Q: The target is carboxypeptidase N subunit 2 from Cacopsylla melanoneura, possibly a single domain of it.

Target sequence: MAYNRIGVLKADSFLSQRWLERIILRGNRLTTIEGGAFNALAKIHILNLSYNRLNKLNSDTFQGAEKMEYLDMSNNYFDLFPSIALKSLTALKHLNLSSNMISKIEISDISSMTKLEVLDLSRNNIAHLHPGLFTSLKSLRYLDLGVNQLRTVSKTSYFIRAFPLALITNACHKGFF

Starting minibinder: MKKIKITSKKPIEELKGYLEELAKSDEPLSVEIPRENFGDKEQDQLYNLLKRLGIVAKEIEYKKKEIVFVLKRKEN

Folding the sequences together gives this model.
Amino acid sequence: MAYNRIGVLKADSFLSQRWLERIILRGNRLTTIEGGAFNALAKIHILNLSYNRLNKLNSDTFQGAEKMEYLDMSNNYFDLFPSIALKSLTALKHLNLSSNMISKIEISDISSMTKLEVLDLSRNNIAHLHPGLFTSLKSLRYLDLGVNQLRTVSKTSYFIRAFPLALITNACHKGFF
Amino acid sequence: MKKIKITSKKPIEELKGYLEELAKSDEPLSVEIPRENFGDKEQDQLYNLLKRLGIVAKEIEYKKKEIVFVLKRKEN
């Protein structure tokens, strides 16, 4: 009998399909992505992993898909920012990590994503943001920190060179910018 | 873009004629296959057929009950 949902994405799952531009795995039961699962995806633009059961990734999770521009990992079980897997994604423009359990984010977690335009960290457990956390994100134009545990805000913590967009309003209305 | 739904328990046999026409066309084809009819055997059959006909997958979506492929003739 054919399976209905994917629990494990094995290494080289798309190796024969190197022209893929979009992979949508939203709403499966993924708990594990083997290293090299996305090998040879030189054309990949969009990967949607939202609404799964992921709680950690490895340094080689996105090997072969470094040109990816859109990554949605919202509605998973991450309690740590999955920085070791994301470091190689230097072409990334949109990152959605909303609705996880991330409790903190360090400068080193995001500094390599210099092309990032959209970052959604809403609905997490973030309590503190380092001063200058977002300064390396020169292209950032949308940041959502709504529904977190932020108790105090320093204007210097959220400096963005681009004008604040409407959806940064939670941070702006609370004096983050 | 043309969209088809495959309903056969032998989905690759049903799909073959559509793929032969796609191999002669510039228009992509969206194919929906019930996941219960698409296991490892059917995946191997599909990918071998795509390779023989010079067709590539541009998109894959794994829905709850269906898998959707967007297929296009390989560009030179």
């Amino acid at each position: 009998m054919a399976y209905n949902r994917i629990g494990v994405l094995k290494a080289d799952s798309f190796l024969s399909q190197r022209w893929l531009e979009r992979i949508i795995l939203r709403g499966n039961r993924l708990t594990t992505i083997e290293g090299g699962a996305f090998n040879a995806l030189a054309k990949i633009h969009i990967l949607n992993l939202s609404y799964n059961r992921l709680n950690k990734l490895n340094s080689d999770t996105f090997q072969g898909a470094e040109k990816m521009e859109y990554l949605d990992m919202s509605n998973n079980y991450f309690d740590l920012f999955p920085s070791i897997a994301l470091k190689s994604l230097t072409a990334l423009k949109h990152l959605n990590l909303s609705s996880n359990m991330i409790s903190k984010i360090e400068i080193s977690d995001i500094s390599s994503m210099t092309k990032l335009e959209v970052l959604d960290l809403s609905r997490n457990n973030i309590a503190h943001l380092h001063p200058g956390l977002f300064t390396s994100l020169k292209s950032l134009r949308y940041l959502d920190l709504g529904v977190n545990q932020l108790r105090t805000v320093s204007k210097t913590s959220y400096f963005i060179r681009a004008f604040p967009l409407a959806l940064i309003t939670n941070a702006c209305h609370k004096g983050f910018f | 873009m043309k969209k088809i739904k495959i309903t056969s328990k032998k989905p690759i046999e049903e799909l073959k004629g559509y793929l032969e026409e796609l191999a002669k066309s510039d228009e992509p084809l969206s194919v929906e296959i019930p996941r219960e009819n698409f296991g490892d055997k059917e995946q191997d059959q599909l990918y071998n057929l795509l390779k023989r006909l010079g067709i590539v997958a541009k998109e894959i979506e794994y829905k709850k009950k269906e898998i959707v492929f967007v297929l296009k003739r390989k560009e030179n």

A: The structures here are computed rather than measured, so every effect on binding is a prediction.

Q: What does K64R/K74A do to the starting binder, our first baseline?

A: Predicted binding is about the same. Binder K64 only grazes target N4, and arginine puts a positive charge near the like-charged target R29. Alanine at 74 gives up packing against target W19. The design tolerates both loop edits, but neither is kept.

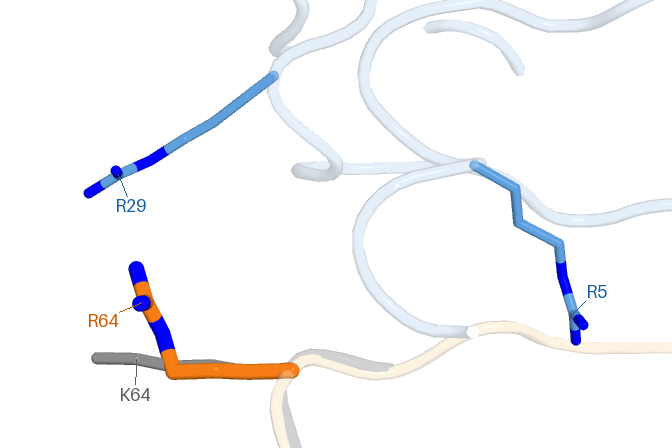
K64R is shown with target R5 and R29, with the old side chain gray, the new one orange and target residues blue. Only one of the repeated predictions is pictured each time, with dashes for its possible hydrogen bonds; the description keeps to bonds found in a majority of the models.

Q: And K58A, in the binder's third strand?

A: It has no clear effect on predicted binding. Alanine loses the packing and salt bridge with target E21 but keeps the backbone hydrogen bonds to target E21 and R22. Binder K72 now pairs with that glutamate, which may compensate. The baseline stays.

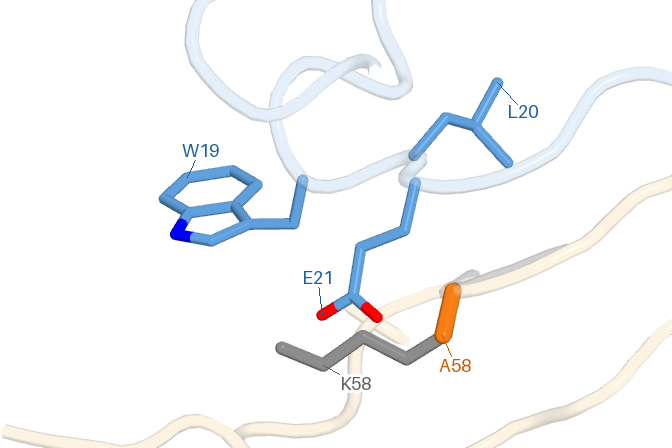
K58A is shown with target W19, L20 and E21.

Q: What about I60M/Y62E, further along that strand?

A: This pair is predicted to impair binding severely and is dropped. Methionine keeps the packing on target F14 and L20, and the backbone bonds survive at both positions. Glutamate gains a salt bridge to target R5 and still touches target L25, but loses the tyrosine's contacts with target I6 and F14. Binder Y47 also moves from target Q17 to S16. A charge beside this hydrophobic patch may be costly, though the methionine could contribute too.

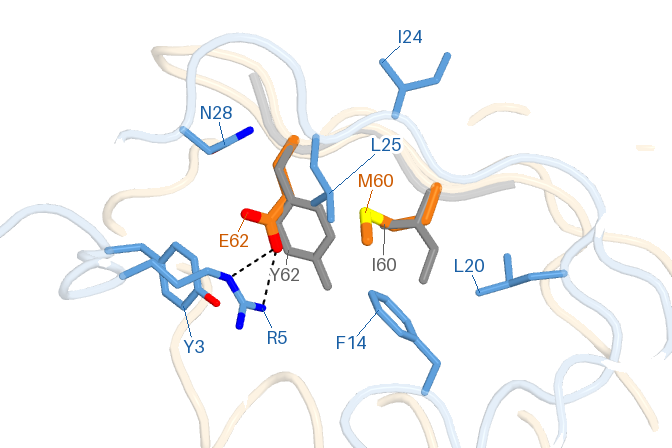
Y62E and I60M are shown with target Y3, R5, F14, L20, I24, L25 and N28.

Q: How does K64Y fare?

A: Predicted binding holds level. The tyrosine only brushes target Y3 and N4, so this loop position seems too peripheral to make use of a ring. The baseline keeps its lysine.

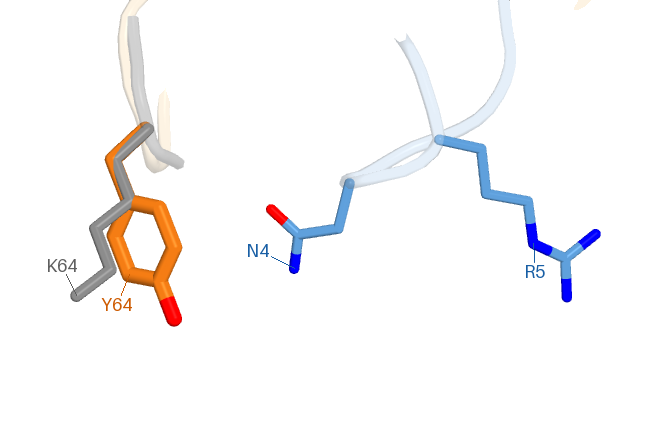
K64Y is shown with target N4 and R5.

Q: What happens with V56L/E61P?

A: The edits are predicted to impair binding greatly, and neither is kept. In the baseline, V56 rests against target W19 and E61 against target I24, while the variant has no reliable docking position from which to read contacts. Proline lacks an amide hydrogen and restricts the backbone, so it may distort the strand that pairs with the target. The leucine's share cannot be separated out.

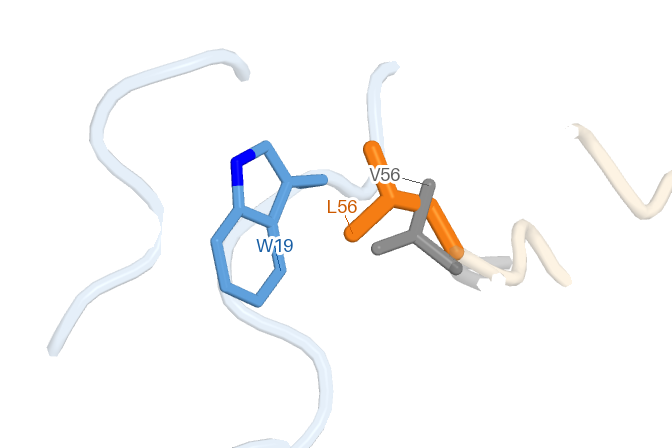
V56L is shown with target W19, with the variant laid onto the baseline's pose.

Q: And A57I/E61R?

A: Predicted binding is essentially unchanged, so the baseline stands. Isoleucine keeps the backbone bond to target L20, and arginine lies against target I24 as glutamate does. Binder Y47 trades target Q17 for L15. Position 61 appears to accept either charge, perhaps because both side chains have a nonpolar stem to pack with.

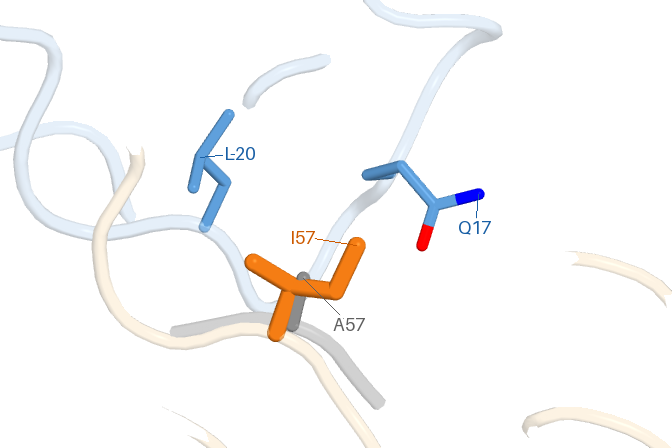
A57I is shown with target Q17 and L20.

Q: What does R35Q/E59D do?

A: It makes little difference to predicted binding and is not adopted. In the loop, glutamine gives up the arginine's hydrogen bond to target N28 and leans on target R5. The shorter aspartate at 59 preserves both packing and the salt bridge with target R22, while binder K72 gains a salt bridge to target E21.

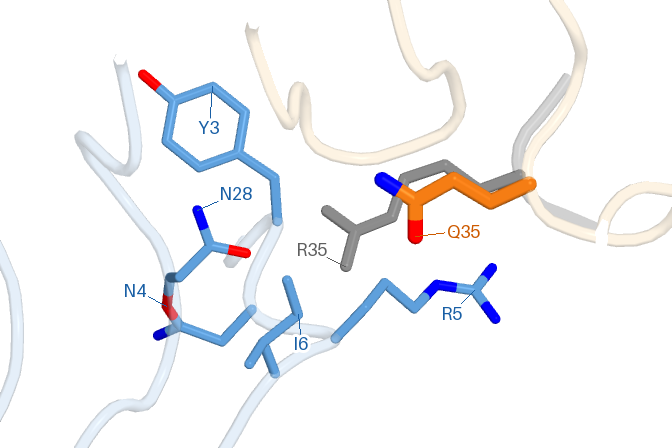
R35Q is shown with target Y3, N4, R5, I6 and N28.

Q: What about Y62A?

A: Binding is predicted to stay much the same. Alanine loses the packing on target I6, F14 and L25, but its backbone still bonds to target I24 and N28. New contacts may offset the loss: binder F38 and I60 meet target Y3, and binder D40 hydrogen-bonds to the backbone of target A2. Losing the ring therefore seems insufficient to explain the I60M/Y62E result. The baseline keeps Y62.

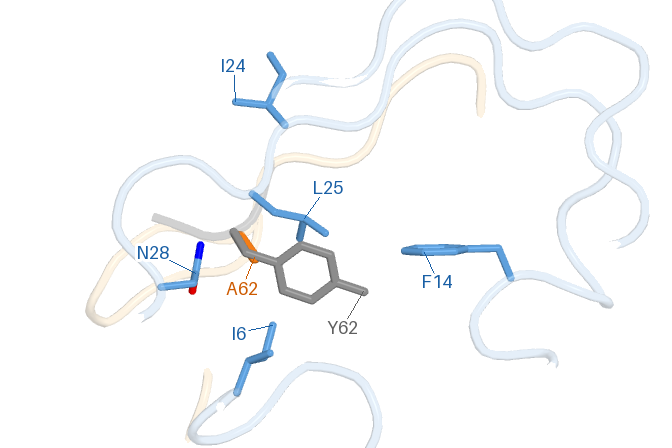
Y62A is shown with target I6, F14, I24, L25 and N28.

Q: How does Y47L/E59D turn out?

A: This step is predicted to impair binding sharply and is discarded. Leucine, in the binder's second helix, still touches target Q17, and aspartate still pairs with target R22, but the binder shifts on the target. Since E59D is tolerated alongside R35Q, suspicion falls on Y47L. A broad ring may seat the helix better, although no step isolates that edit.

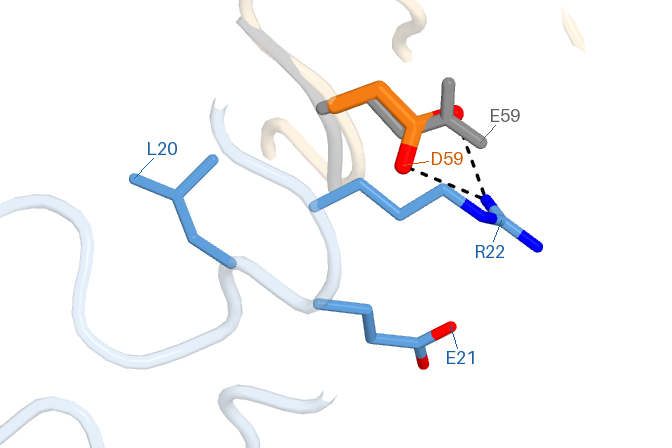
E59D is shown with target L20, E21 and R22.

Q: And F38M?

A: The prediction barely moves. This loop phenylalanine only skims target A2, and methionine makes no lasting contact, so there seems little to lose. F38 stays.

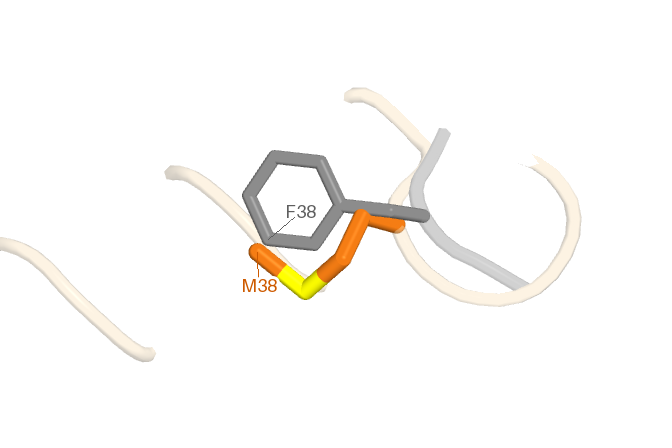
F38M is shown with no target residue close enough to draw.

Q: What does K58R do?

A: It is neutral for predicted binding and is not kept. Arginine retains the backbone bonds and the packing on target E21, but not the salt bridge. As with K58A, the backbone seems to matter more here than the charge pair.

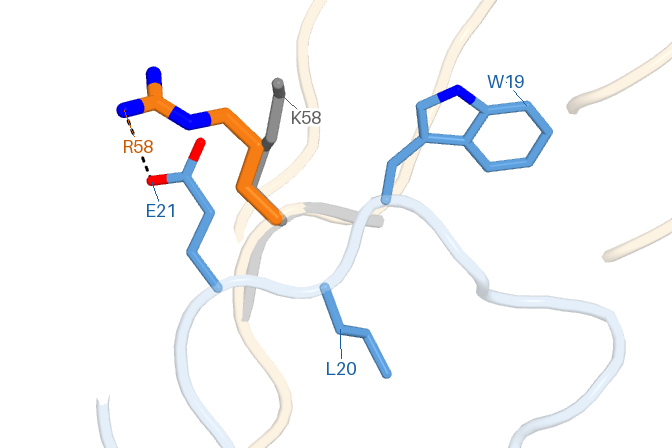
K58R is shown with target W19, L20 and E21.

Q: What about E36Q?

A: Predicted binding is much as before. Removing this loop charge exchanges a glancing contact with target A2 for one with target Y3, and the baseline remains.

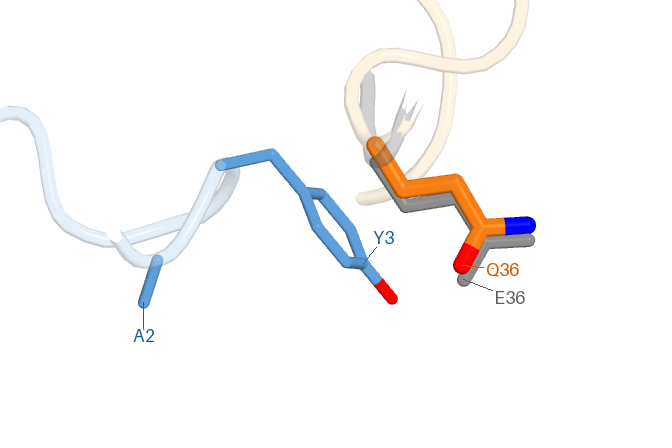
E36Q is shown with target A2 and Y3.

Q: And its neighbor, N37R?

A: No real change in binding is predicted. Neither side chain engages the target consistently, so the added charge has no evident partner. The edit is left out.

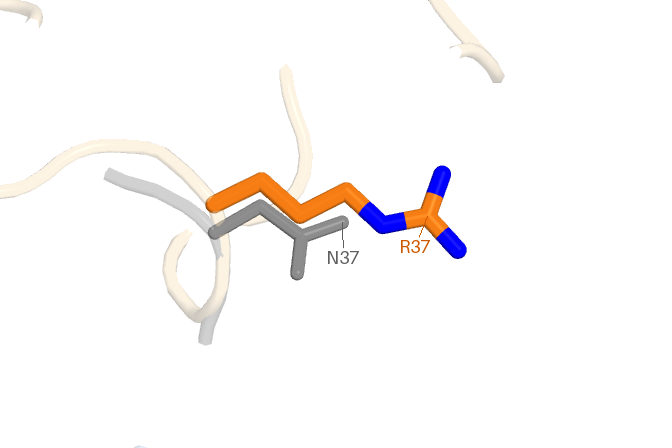
N37R is shown with no target residue close enough to draw.

Q: What happens with Q43R/Y47F, in the second helix?

A: The pair is predicted to improve binding and becomes the baseline. Q43 has no stable target contact, whereas arginine packs against target L15. Phenylalanine keeps the contact with target Q17 and also reaches L15. The arginine's long stem and the less polar ring plausibly cover that leucine together, so neither edit gets sole credit.

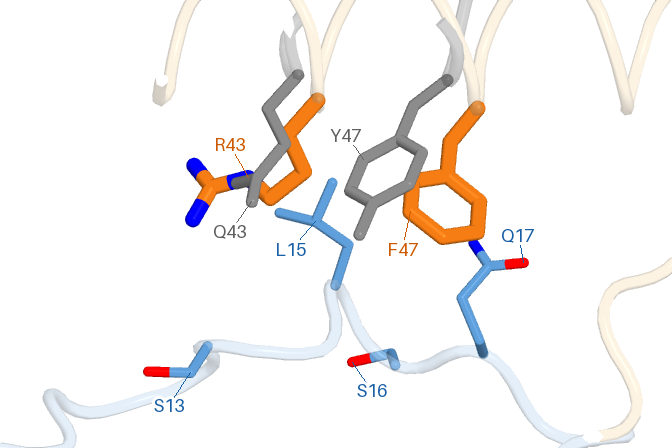
Y47F and Q43R are shown with target S13, L15, S16 and Q17.

Q: From there, what does R43E do?

A: It is predicted to impair binding, so R43 stays. Glutamate loses the contact with target L15 and finds no replacement. Like glutamine, it may be too short to reach, although the charge reversal could also matter.

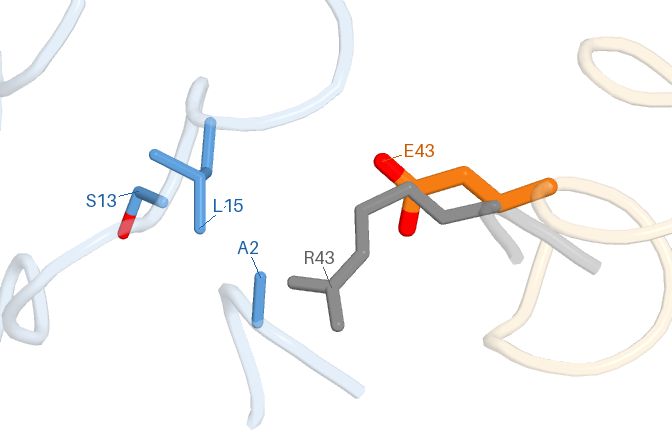
R43E is shown with target A2, S13 and L15.

Q: How about Y62F?

A: Removing the hydroxyl is predicted to improve binding, and the edit joins the baseline. Before the edit, Y62 packs on target I6 and L25. Phenylalanine adds target Y3 and F14 while keeping the backbone bonds to target I24 and N28. Nearby, binder R35 hydrogen-bonds to the backbone of target Y3, and binder F38 packs on Y3 and forms a backbone bond with target N4. A fully nonpolar ring probably suits this patch better. Given the neutral Y62A result, it looks like a bonus rather than a requirement.

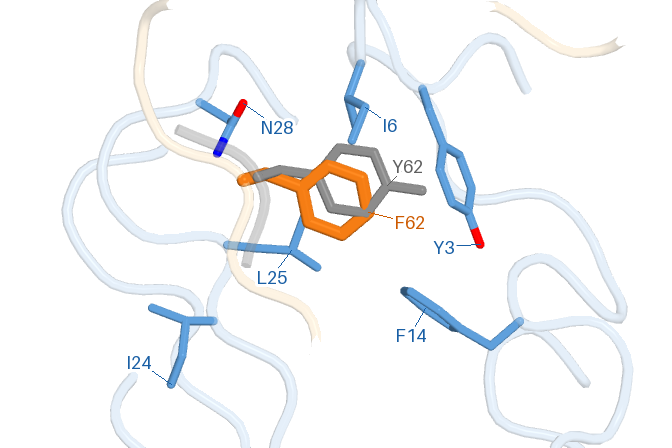
Y62F is shown with target Y3, I6, F14, I24, L25 and N28.

Q: What do the binder edits I4V/L15A do?

A: They leave predicted binding about level and are not carried forward. These positions, in the binder's first strand and first helix, make no sustained target contact before or after trimming.

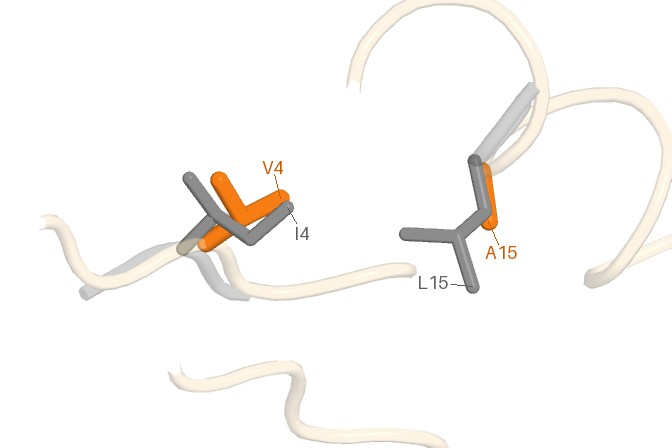
Binder edits I4V and L15A are shown with no target residue close enough to draw.

Q: And K10E/A57L?

A: Again, predicted binding hardly changes, and the baseline holds. Loop position 10 stays out of the interface. Leucine at 57 adds packing on target L20 to its backbone bond, and binder I60 gains target Y3 and I23, but binder F38 loses its backbone bond to target N4. The gains and the loss may cancel.

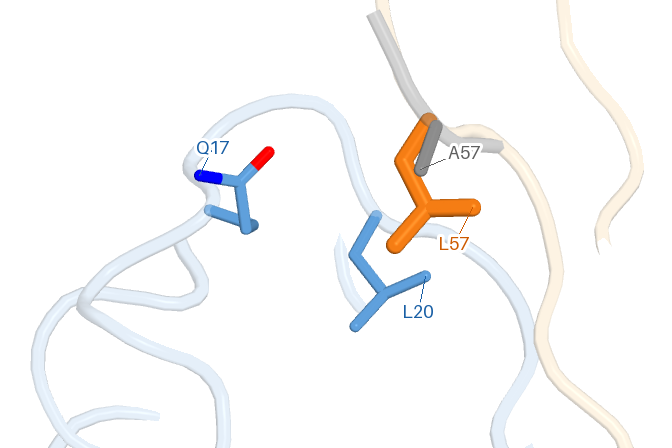
A57L is shown with target Q17 and L20.

Q: Which design comes out best overall?

A: The one carrying Q43R/Y47F/Y62F. It has a confidently modeled interface and is predicted to bind far better than the start.

Final sequence: MKKIKITSKKPIEELKGYLEELAKSDEPLSVEIPRENFGDKERDQLFNLLKRLGIVAKEIEFKKKEIVFVLKRKEN

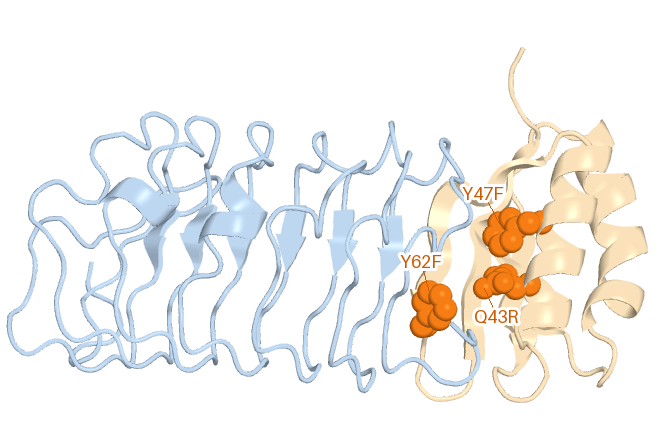
The final complex is shown with the target pale blue, the binder pale orange and the side chains that differ from the start as orange spheres.

Q: What does this target want from a binder?

A: The predictions favor a regular strand at binder positions 57 to 62, hydrogen-bonded through its backbone to the target stretch from L20 to I24. Along it, they favor nonpolar side chains: I60 against target F14 and L20, and F62 against target Y3, I6, F14 and L25. In the helix, they favor a long arginine at 43 with a phenylalanine at 47, covering target L15 and Q17.

Binder V56 rests on target W19, an acid at 59 pairs with target R22, and R35 and F38 meet the target's N-terminal loop. Positions 57, 58 and 64 accept varied side chains without predicted gain.

The predictions disfavor glutamate at 43. They also argue against glutamate at 62, proline at 61 and leucine at 47, though each of those appears only with a partner edit, so the blame is less certain.